The target was thiamine pyrophosphokinase from Flammeovirga.

Target sequence: MSSHHIVRDDQEPAVLVLHIDEANLEYIQSLLEWSPIVIAVEETLEKLLSMDIKVDWVLVRESYLEKARILMQNQVPYKLEILLHEELNDAFNWLKTEGHKAVNVILKEFSKEQESFFLKQDYLKTVVTFFENKRGIIAKQDKYEKWLKKGVSLLFKAERTENLNHTQGDIWEVKEDGMIIIDAQPPYFVFEYLT

Starting nanobody sequence: QVQLVESGGSLVQPGGSLRLSCAASGRISSLSSMGWFRQAPGKEREFVAAINFLAEFINYADSAKGRFTLSRDNTKNTVYLQMNSLKPDDTAVYYCAAKVPGRGRIQPDGMNYWGQGTQVTVSS

The two are predicted to dock like this:
């Protein structure tokens, strides 16, 4: 194995795939280009494997264990844990136990309970979420600054911004190519629509 | 098209420091990654460090961890590689590279754009 062909997987943020469909597949595949640890759950394991995606960690109910073992029989090494409580809580505890400090979470929906869970994390250095074509990051300081192209849509709550036009609800649009500024009480999510 | 121009390569003594710069121009908003590779005489080009723009993460090769720092100036579309505690083994041509989604893994044959390279020589 040559160093010029491999980015070390344990340095790259893990990818926790809680949902997979045609709408998020291209985004997931872009993350896989970095050879991350891929974590599957009961809902996503079969689909990931059917697409020849290497799965590293499997988190499933006890009642699903034998099926998971059969599905994974030709793919080693992998790790398997029994889901005891809730997928996010159990997966994040597993990441903490294994020393991972960053994760991409692929979601079907983004509930207030999930938002609160992510905002309270103090162990994980970076949490990036994706649902319904929106990439969400956590702003941890009063100001969030990023260079963005004109016309990019964002979803966030704040009363003070620069280089952004309010369009509807909590949706904002980048006014011109350049730096945007969001001023709000941290921590909070900023979602970027990915076309 | 994206153009990448490196600068900052020089001759330096062991234990010294250098900062490399890579200025990007063109359609840079399409990039999923920017970073550095290097190639020593008689060796294959190898990964040094890169920014994963999707995951908001900077990845380093083992040989670079703790000694090299990658940083970015968005207002100038420039990526820097600060190299400290340089060793003779760091002697190489350092290449800036950039990638769009969909070409494969972060390795030489998966990168879409390359700079011309800048020579770093650490003399014993």
């Amino acid at each position: 194995m040559s160093s010029h062909h491999i980015v070390r997987d344990d340095q790259e943020p893990a990818v926790l795939v809680l949902h997979i469909d045609e709408a998020n597949l291209e985004y997931i595949q872009s993350l896989l280009e970095w050879s991350p640890i891929v974590i599957a759950v009961e809902e996503t394991l079969e689909k990931l494997l059917s697409m020849d995606i290497k799965v590293d960690w499997v988190l499933v109910r006890e009642s699903y264990l034998e099926k998971a073992r059969i599905l994974m029989q030709n793919q080693v090494p992998y790790k398997l844990e029994i889901l005891l409580h809730e997928e996010l809580n159990d997966a994040f505890n597993w990441l903490k136990t294994e020393g991972h400090k960053a994760v991409n979470v692929i979601l079907k929906e983004f509930s207030k309970e999930q938002e609160s869970f992510f905002l309270k994390q103090d162990y994980l250095k970076t949490v990036v979420t994706f649902f319904e074509n929106k990439r969400g990051i956590i702003a941890k300081q009063d100001k969030y600054e990023k260079w963005l192209k004109k016309g990019v849509s964002l979803l966030f709550k704040a009363e003070r911004t620069e280089n952004l036009n309010h369009t509807q609800g909590d949706i904002w649009e980048v006014k011109e190519d350049g730096m945007i500024i969001i001023d709000a009480q941290p921590p909070y999510f900023v979602f970027e629509y990915l076309t | 098209q994206v153009q990448l121009v490196e600068s900052g390569g020089s001759l330096v003594q062991p234990g010294g420091s250098l900062r490399l710069s890579c200025a990007a121009s063109g359609r840079i908003s399409s990039l999923s990654s920017m970073g550095w590779f290097r190639q020593a005489p008689g060796k294959e080009r190898e990964f040094v460090a890169a920014i994963n723009f999707l995951a908001e993460f900077i990845n380093y090769a083992d040989s670079a961890k703790g000694r090299f720092t990658l940083s970015r100036d968005n207002t100038k579309n420039t990526v820097y590689l600060q190299m400290n505690s340089l060793k003779p083994d760091d002697t190489a041509v350092y290449y800036c590279a950039a990638k769009v989604p969909g070409r494969g893994r972060i390795q030489p044959d998966g990168m879409n754009y390359w700079g011309q390279g800048t020579q770093v020589t650490v003399s014993s």

Every structure and every effect on binding described here was predicted by computer, and none was measured.

The first mutant carried A55→S in the nanobody's CDR2, and its predicted affinity was much lower than that of the starting design. A55 had rested against P13 of the target, whereas the serine version could not be placed on the target with confidence. Serine adds only a hydroxyl, but burying one without a hydrogen-bond partner is costly, which may explain the loss. The starting design remained the current lead.

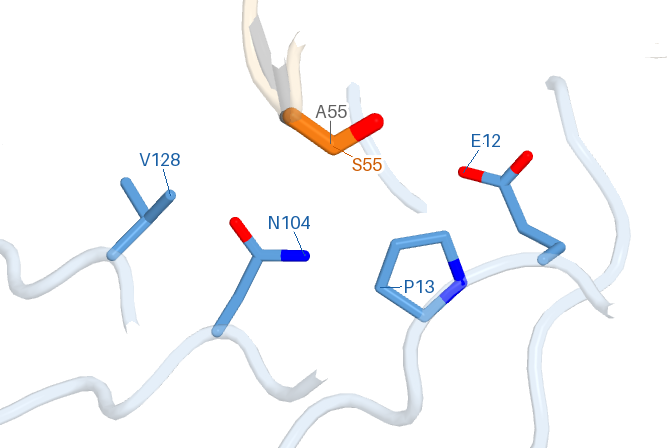
A55→S, with the old side chain in gray, the new one in orange and target residues E12, P13, N104 and V128 in blue. In every panel, a dashed line is a polar contact in that particular model; the discussion ignores those that don't recur across predictions.

N52→I, also in CDR2, was expected to hurt binding badly. N52 had made a hydrogen bond to target E12 while lying against target W34, and no reliable binding mode emerged with isoleucine. Although similar in size, isoleucine has no polar group to offer a carboxylate, so the missing amide was a likely cause.

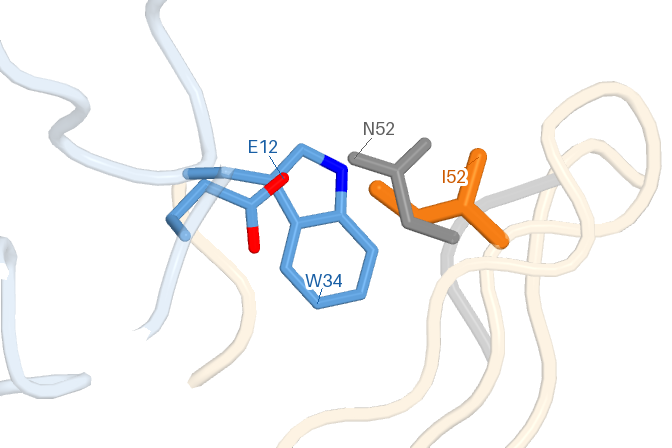
N52→I, overlaid on the earlier design's pose, beside target E12 and W34.

With L54→F, predicted affinity fell sharply. This CDR2 leucine had nestled against the target's helical residues Y27, S30 and L31, and its backbone had formed a hydrogen bond with target R135. The mutant's placement was uncertain. Both side chains are hydrophobic, but a larger, flat ring may not have fitted the space that leucine filled.

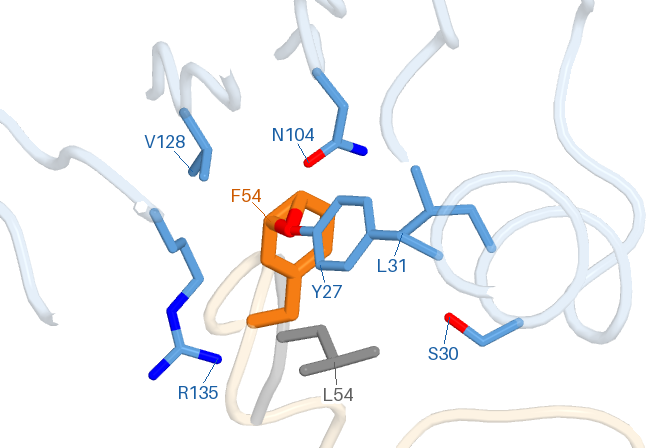
L54→F among target residues including Y27, S30, L31 and R135.

The CDR3 replacement G102→K also gave a far lower predicted affinity. The backbone of G102 had been hydrogen-bonded to target E33, and the lysine mutant yielded no trustworthy complex. A positive charge near a glutamate can look attractive, but the existing contact ran through the main chain, and adding a side chain may have disturbed the loop shape that supported it.

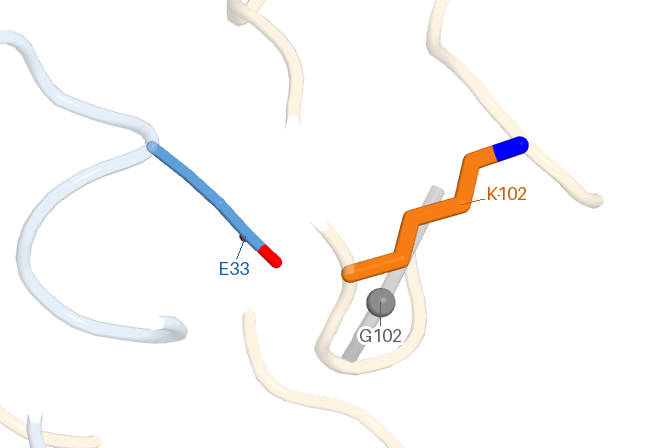
G102→K next to target E33.

Back in CDR2, A55→V was predicted to weaken binding greatly. Where alanine had touched target P13, valine left no dependable pose to inspect. With both a polar and a hydrophobic replacement now faring poorly, the simplest inference was that the site had room for little more than a methyl group.

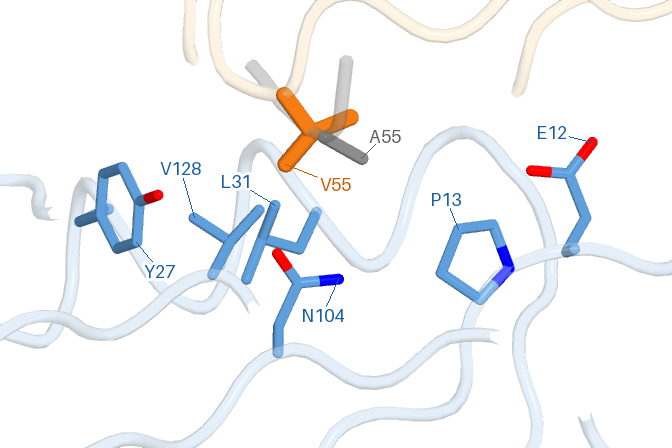
A55→V with target P13 and nearby E12, Y27, L31, N104 and V128.

In CDR1, S33→I lowered predicted affinity by a wide margin. The binder's small serine had sat against target W34, and the isoleucine mutant had no well-defined position on the target. A hydrophobic side chain can suit a tryptophan, but only if there is space, and this branched one probably crowded the ring.

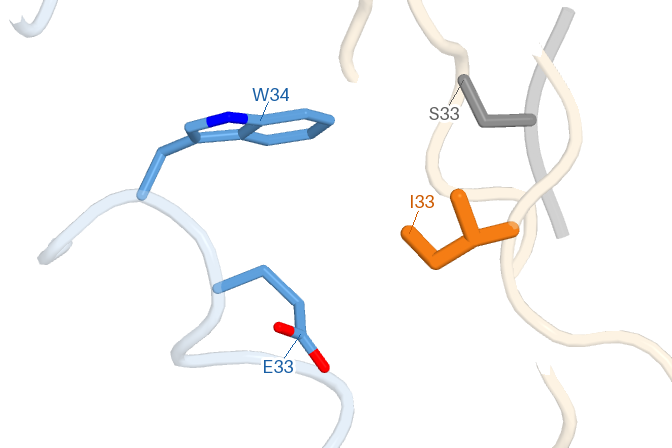
The binder's S33→I beside target E33 and W34.

The next mutant, F53→Q in CDR2, was expected to bind far more weakly. F53 had only grazed target R135, yet with glutamine the complex could no longer be modelled with confidence. So slight a contact did not explain the result, though the ring may have helped to shape the loop.

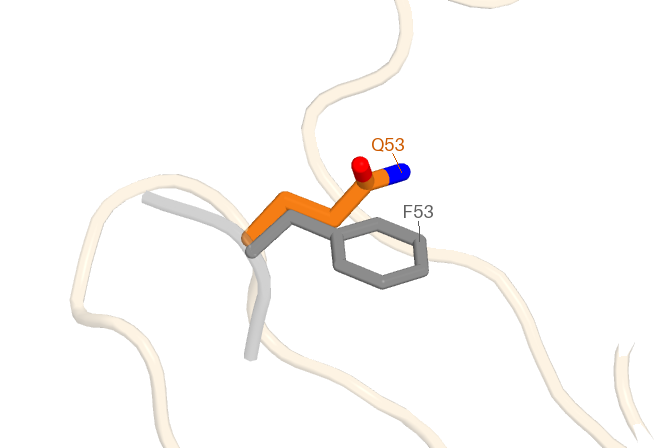
F53→Q, with no target residue close enough to be drawn.

Predicted affinity was again much lower with S33→R. The serine's contact with target W34 gave way to an uncertain binding mode. The target's acidic residues might in principle have welcomed an arginine, but its bulk beside the tryptophan presumably mattered more than its charge.

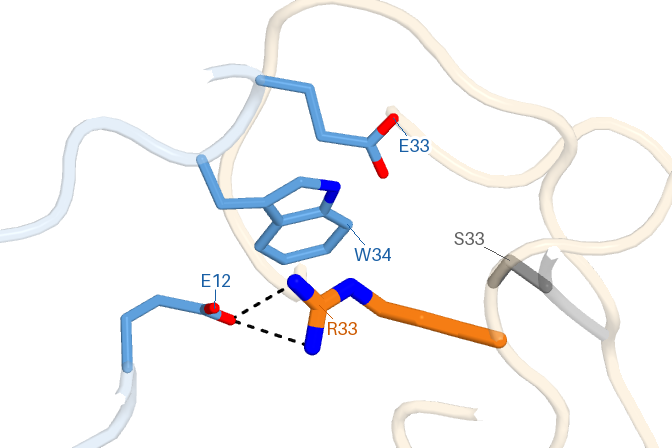
The binder's S33→R with target E12, E33 and W34.

I51→D, in CDR2, gave a much higher predicted affinity. Isoleucine and aspartate alike only brushed target W34, so the direct contacts did not account for the gain. Elsewhere in the loop, the binder's E56 picked up a contact with target I137, which suggested that the replacement acted indirectly, perhaps by changing how CDR2 sat. This mutant became the current lead, and all later ones carried D51.

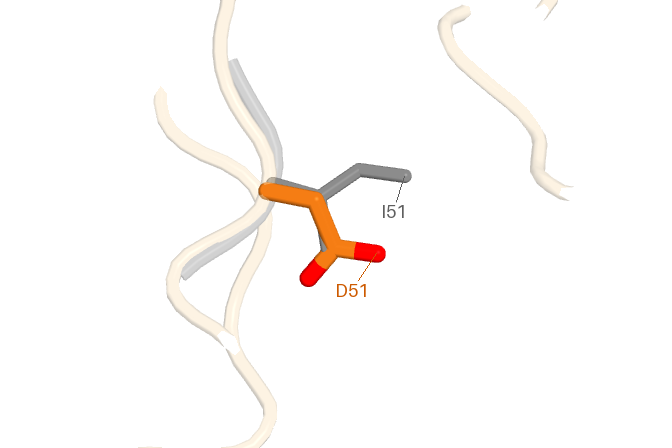
I51→D, with no target residue near enough to be shown.

On that background, S33→V was expected to hurt severely. Serine had still been lying against target W34, and valine produced no convincing pose. Since valine is only modestly larger, the result suggested a tight space that tolerated branching near the backbone especially poorly.

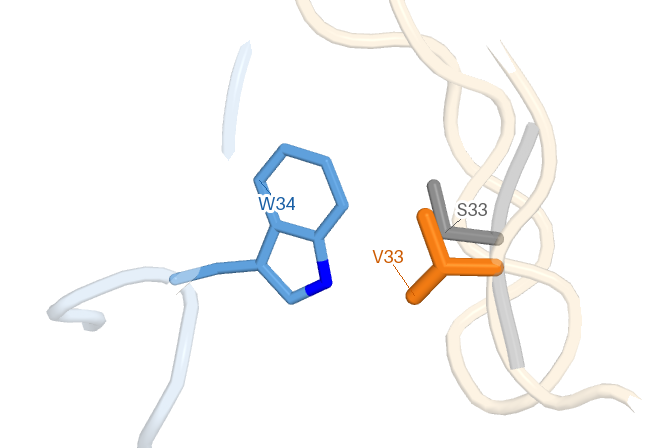
The binder's S33→V beside target W34.

The G102→Y mutant had a lower predicted affinity than the current lead. Tyrosine kept the backbone hydrogen bond that glycine had made to target E33, and added contacts with target E26 and S30. Extra contact therefore did not guarantee a better design. Together with the earlier lysine, it hinted that glycine's small size or backbone freedom was what suited this position.

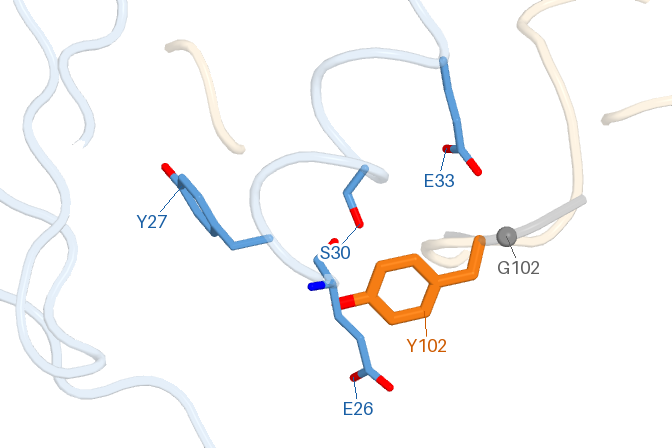
G102→Y with target E26, Y27, S30 and E33.

Two residues along, G104→Y brought a large drop in predicted affinity. In the current lead, the backbone of G104 had formed a hydrogen bond with target E33. Tyrosine merely skimmed that glutamate, and the binder's neighboring R105 lost its own packing against it. The loop apparently needed glycine here to wrap closely around target E33.

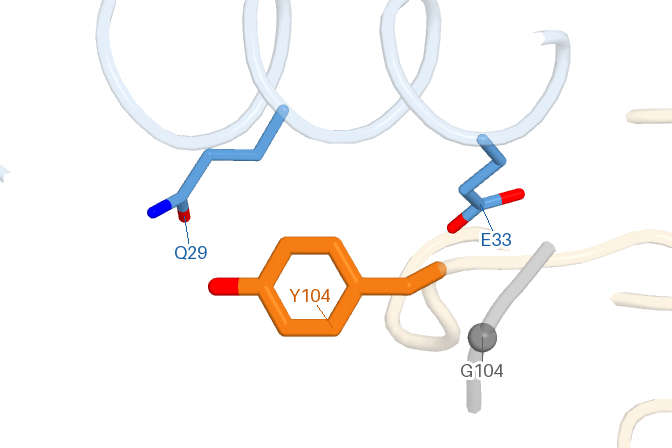
G104→Y near target Q29 and E33.

The CDR2 replacement F57→H was expected to help binding. Phenylalanine had lain along the target loop formed by D10, Q11, E12 and P13. Histidine preserved those contacts and added hydrogen bonds to the backbone of D10 and Q11. A flat ring with polar nitrogens can both cover a surface and pair with its exposed peptide groups, which probably made it the better match for this polar loop. H57 joined D51 in the current lead.

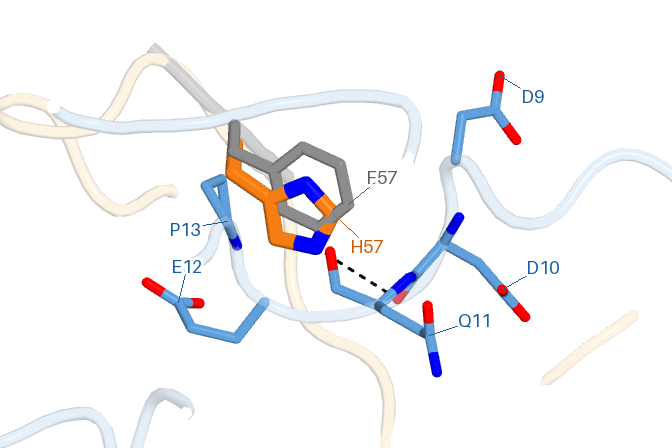
F57→H alongside target D9, D10, Q11, E12 and P13.

Predicted affinity rose with Q107→G in CDR3. Neither glutamine nor glycine made a lasting contact with the target, so the contacts offered no explanation. One possibility was that a more flexible backbone helped the preceding residues settle around target E33 and W34. G107 was carried forward with D51 and H57.

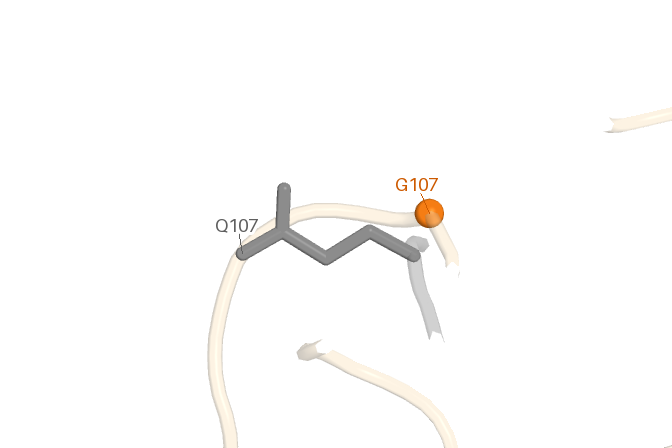
Q107→G, with no target residue within drawing range.

For N52→G, the prediction was much weaker binding. Removing the side chain took away the group that had bonded to target E12 and leaned on target W34, and no credible complex was found. Neither glycine nor the earlier isoleucine could stand in for asparagine, consistent with a need for its particular shape and polarity.

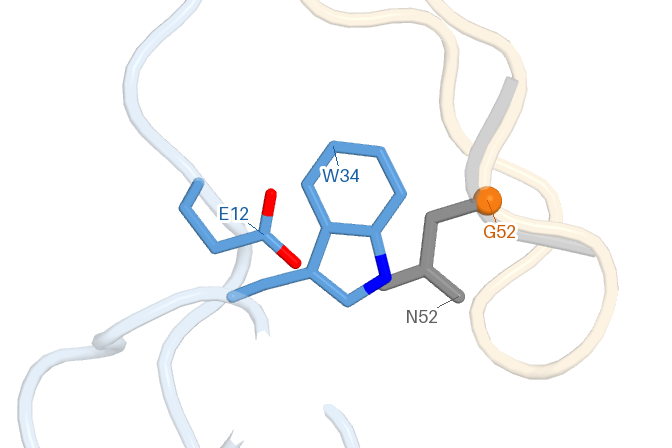
N52→G with target E12 and W34.

S33→M left predicted affinity lower than in the current lead. Like serine, methionine lay against target W34, and the binder's N52 even gained a hydrogen bond to that tryptophan, so the contacts alone did not explain the decline. A flexible, unbranched chain may have found a way to fit while still paying for its size. Every replacement tried here was larger than serine and also lacked its hydroxyl, so either feature could have mattered.

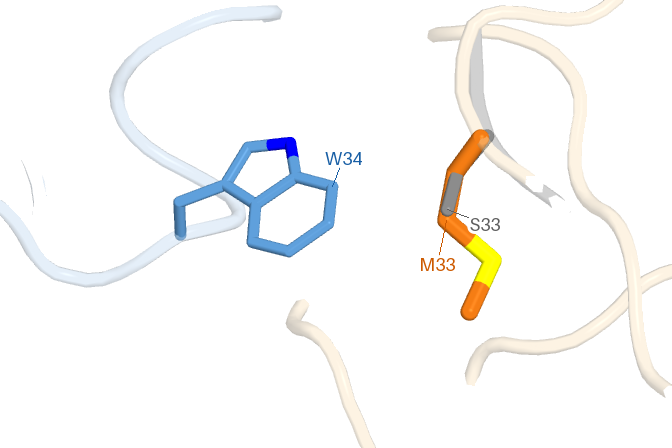
The binder's S33→M against target W34.

A50→V, at the start of CDR2, was expected to hurt. Both alanine and valine contacted target W34, and the extra methyl groups found no new partner on the target. They may instead have disturbed an already close fit around the ring. The current lead kept A50.

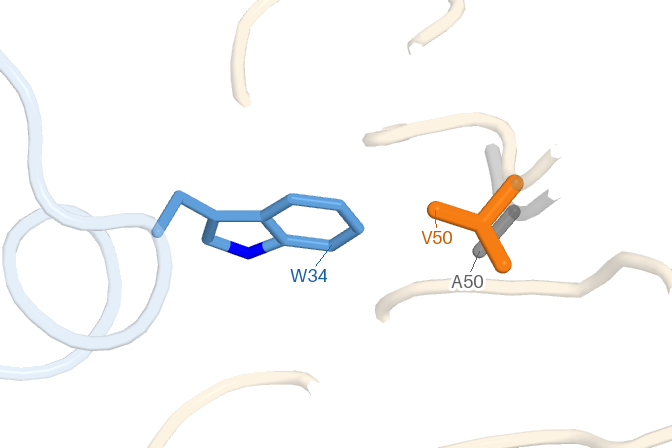
A50→V next to target W34.

The best design overall combined I51→D, F57→H and Q107→G. Its predicted affinity was much higher than that of the starting nanobody, and its interface was modelled with confidence.

Final nanobody sequence: QVQLVESGGSLVQPGGSLRLSCAASGRISSLSSMGWFRQAPGKEREFVAADNFLAEHINYADSAKGRFTLSRDNTKNTVYLQMNSLKPDDTAVYYCAAKVPGRGRIGPDGMNYWGQGTQVTVSS

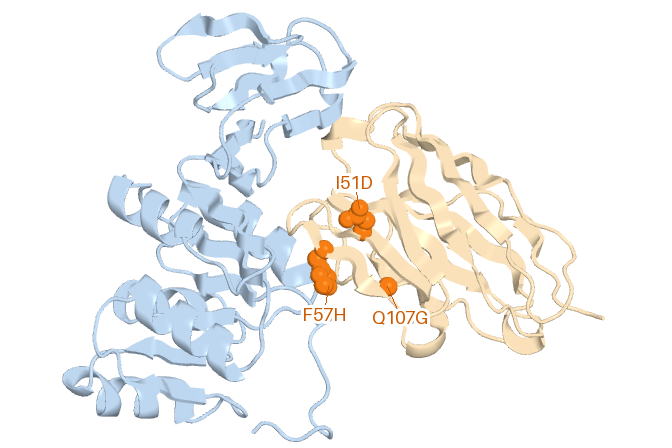
The whole final complex, with the target in pale blue, the binder in pale orange and the side chains that differ from the start as orange spheres.

Taken together, the predictions favored a binder that enclosed target W34 closely, using S33, A50, N52, N59 and I106. Small side chains were preferred at binder positions 33 and 50, and asparagine at 52, where it joined N59 in hydrogen bonding to target E12. The adjacent target E33 was held by a salt bridge from K99 and by hydrogen bonds from the CDR3 backbone at G102, R103, G104 and I106, while R105 bonded to target S35. Glycine was favored at 102 and 104, and also at 107, which had no stable contact of its own.

In CDR2, the predictions favored leucine at 54 against the target helix, alanine at 55 against target P13, and histidine at 57, whose ring could hydrogen-bond to the backbone of target D10 and Q11. They also preferred aspartate at 51 and phenylalanine at 53, although both hardly reached the target. Salt bridges from the binder's E56 to target R135 and from its K65 to target D10 were present in the final model, but neither position was varied. The changes to avoid, by these predictions, were added bulk around target W34 and P13, a ring in place of L54, loss of the N52 amide, and large side chains in place of the glycines cradling target E33.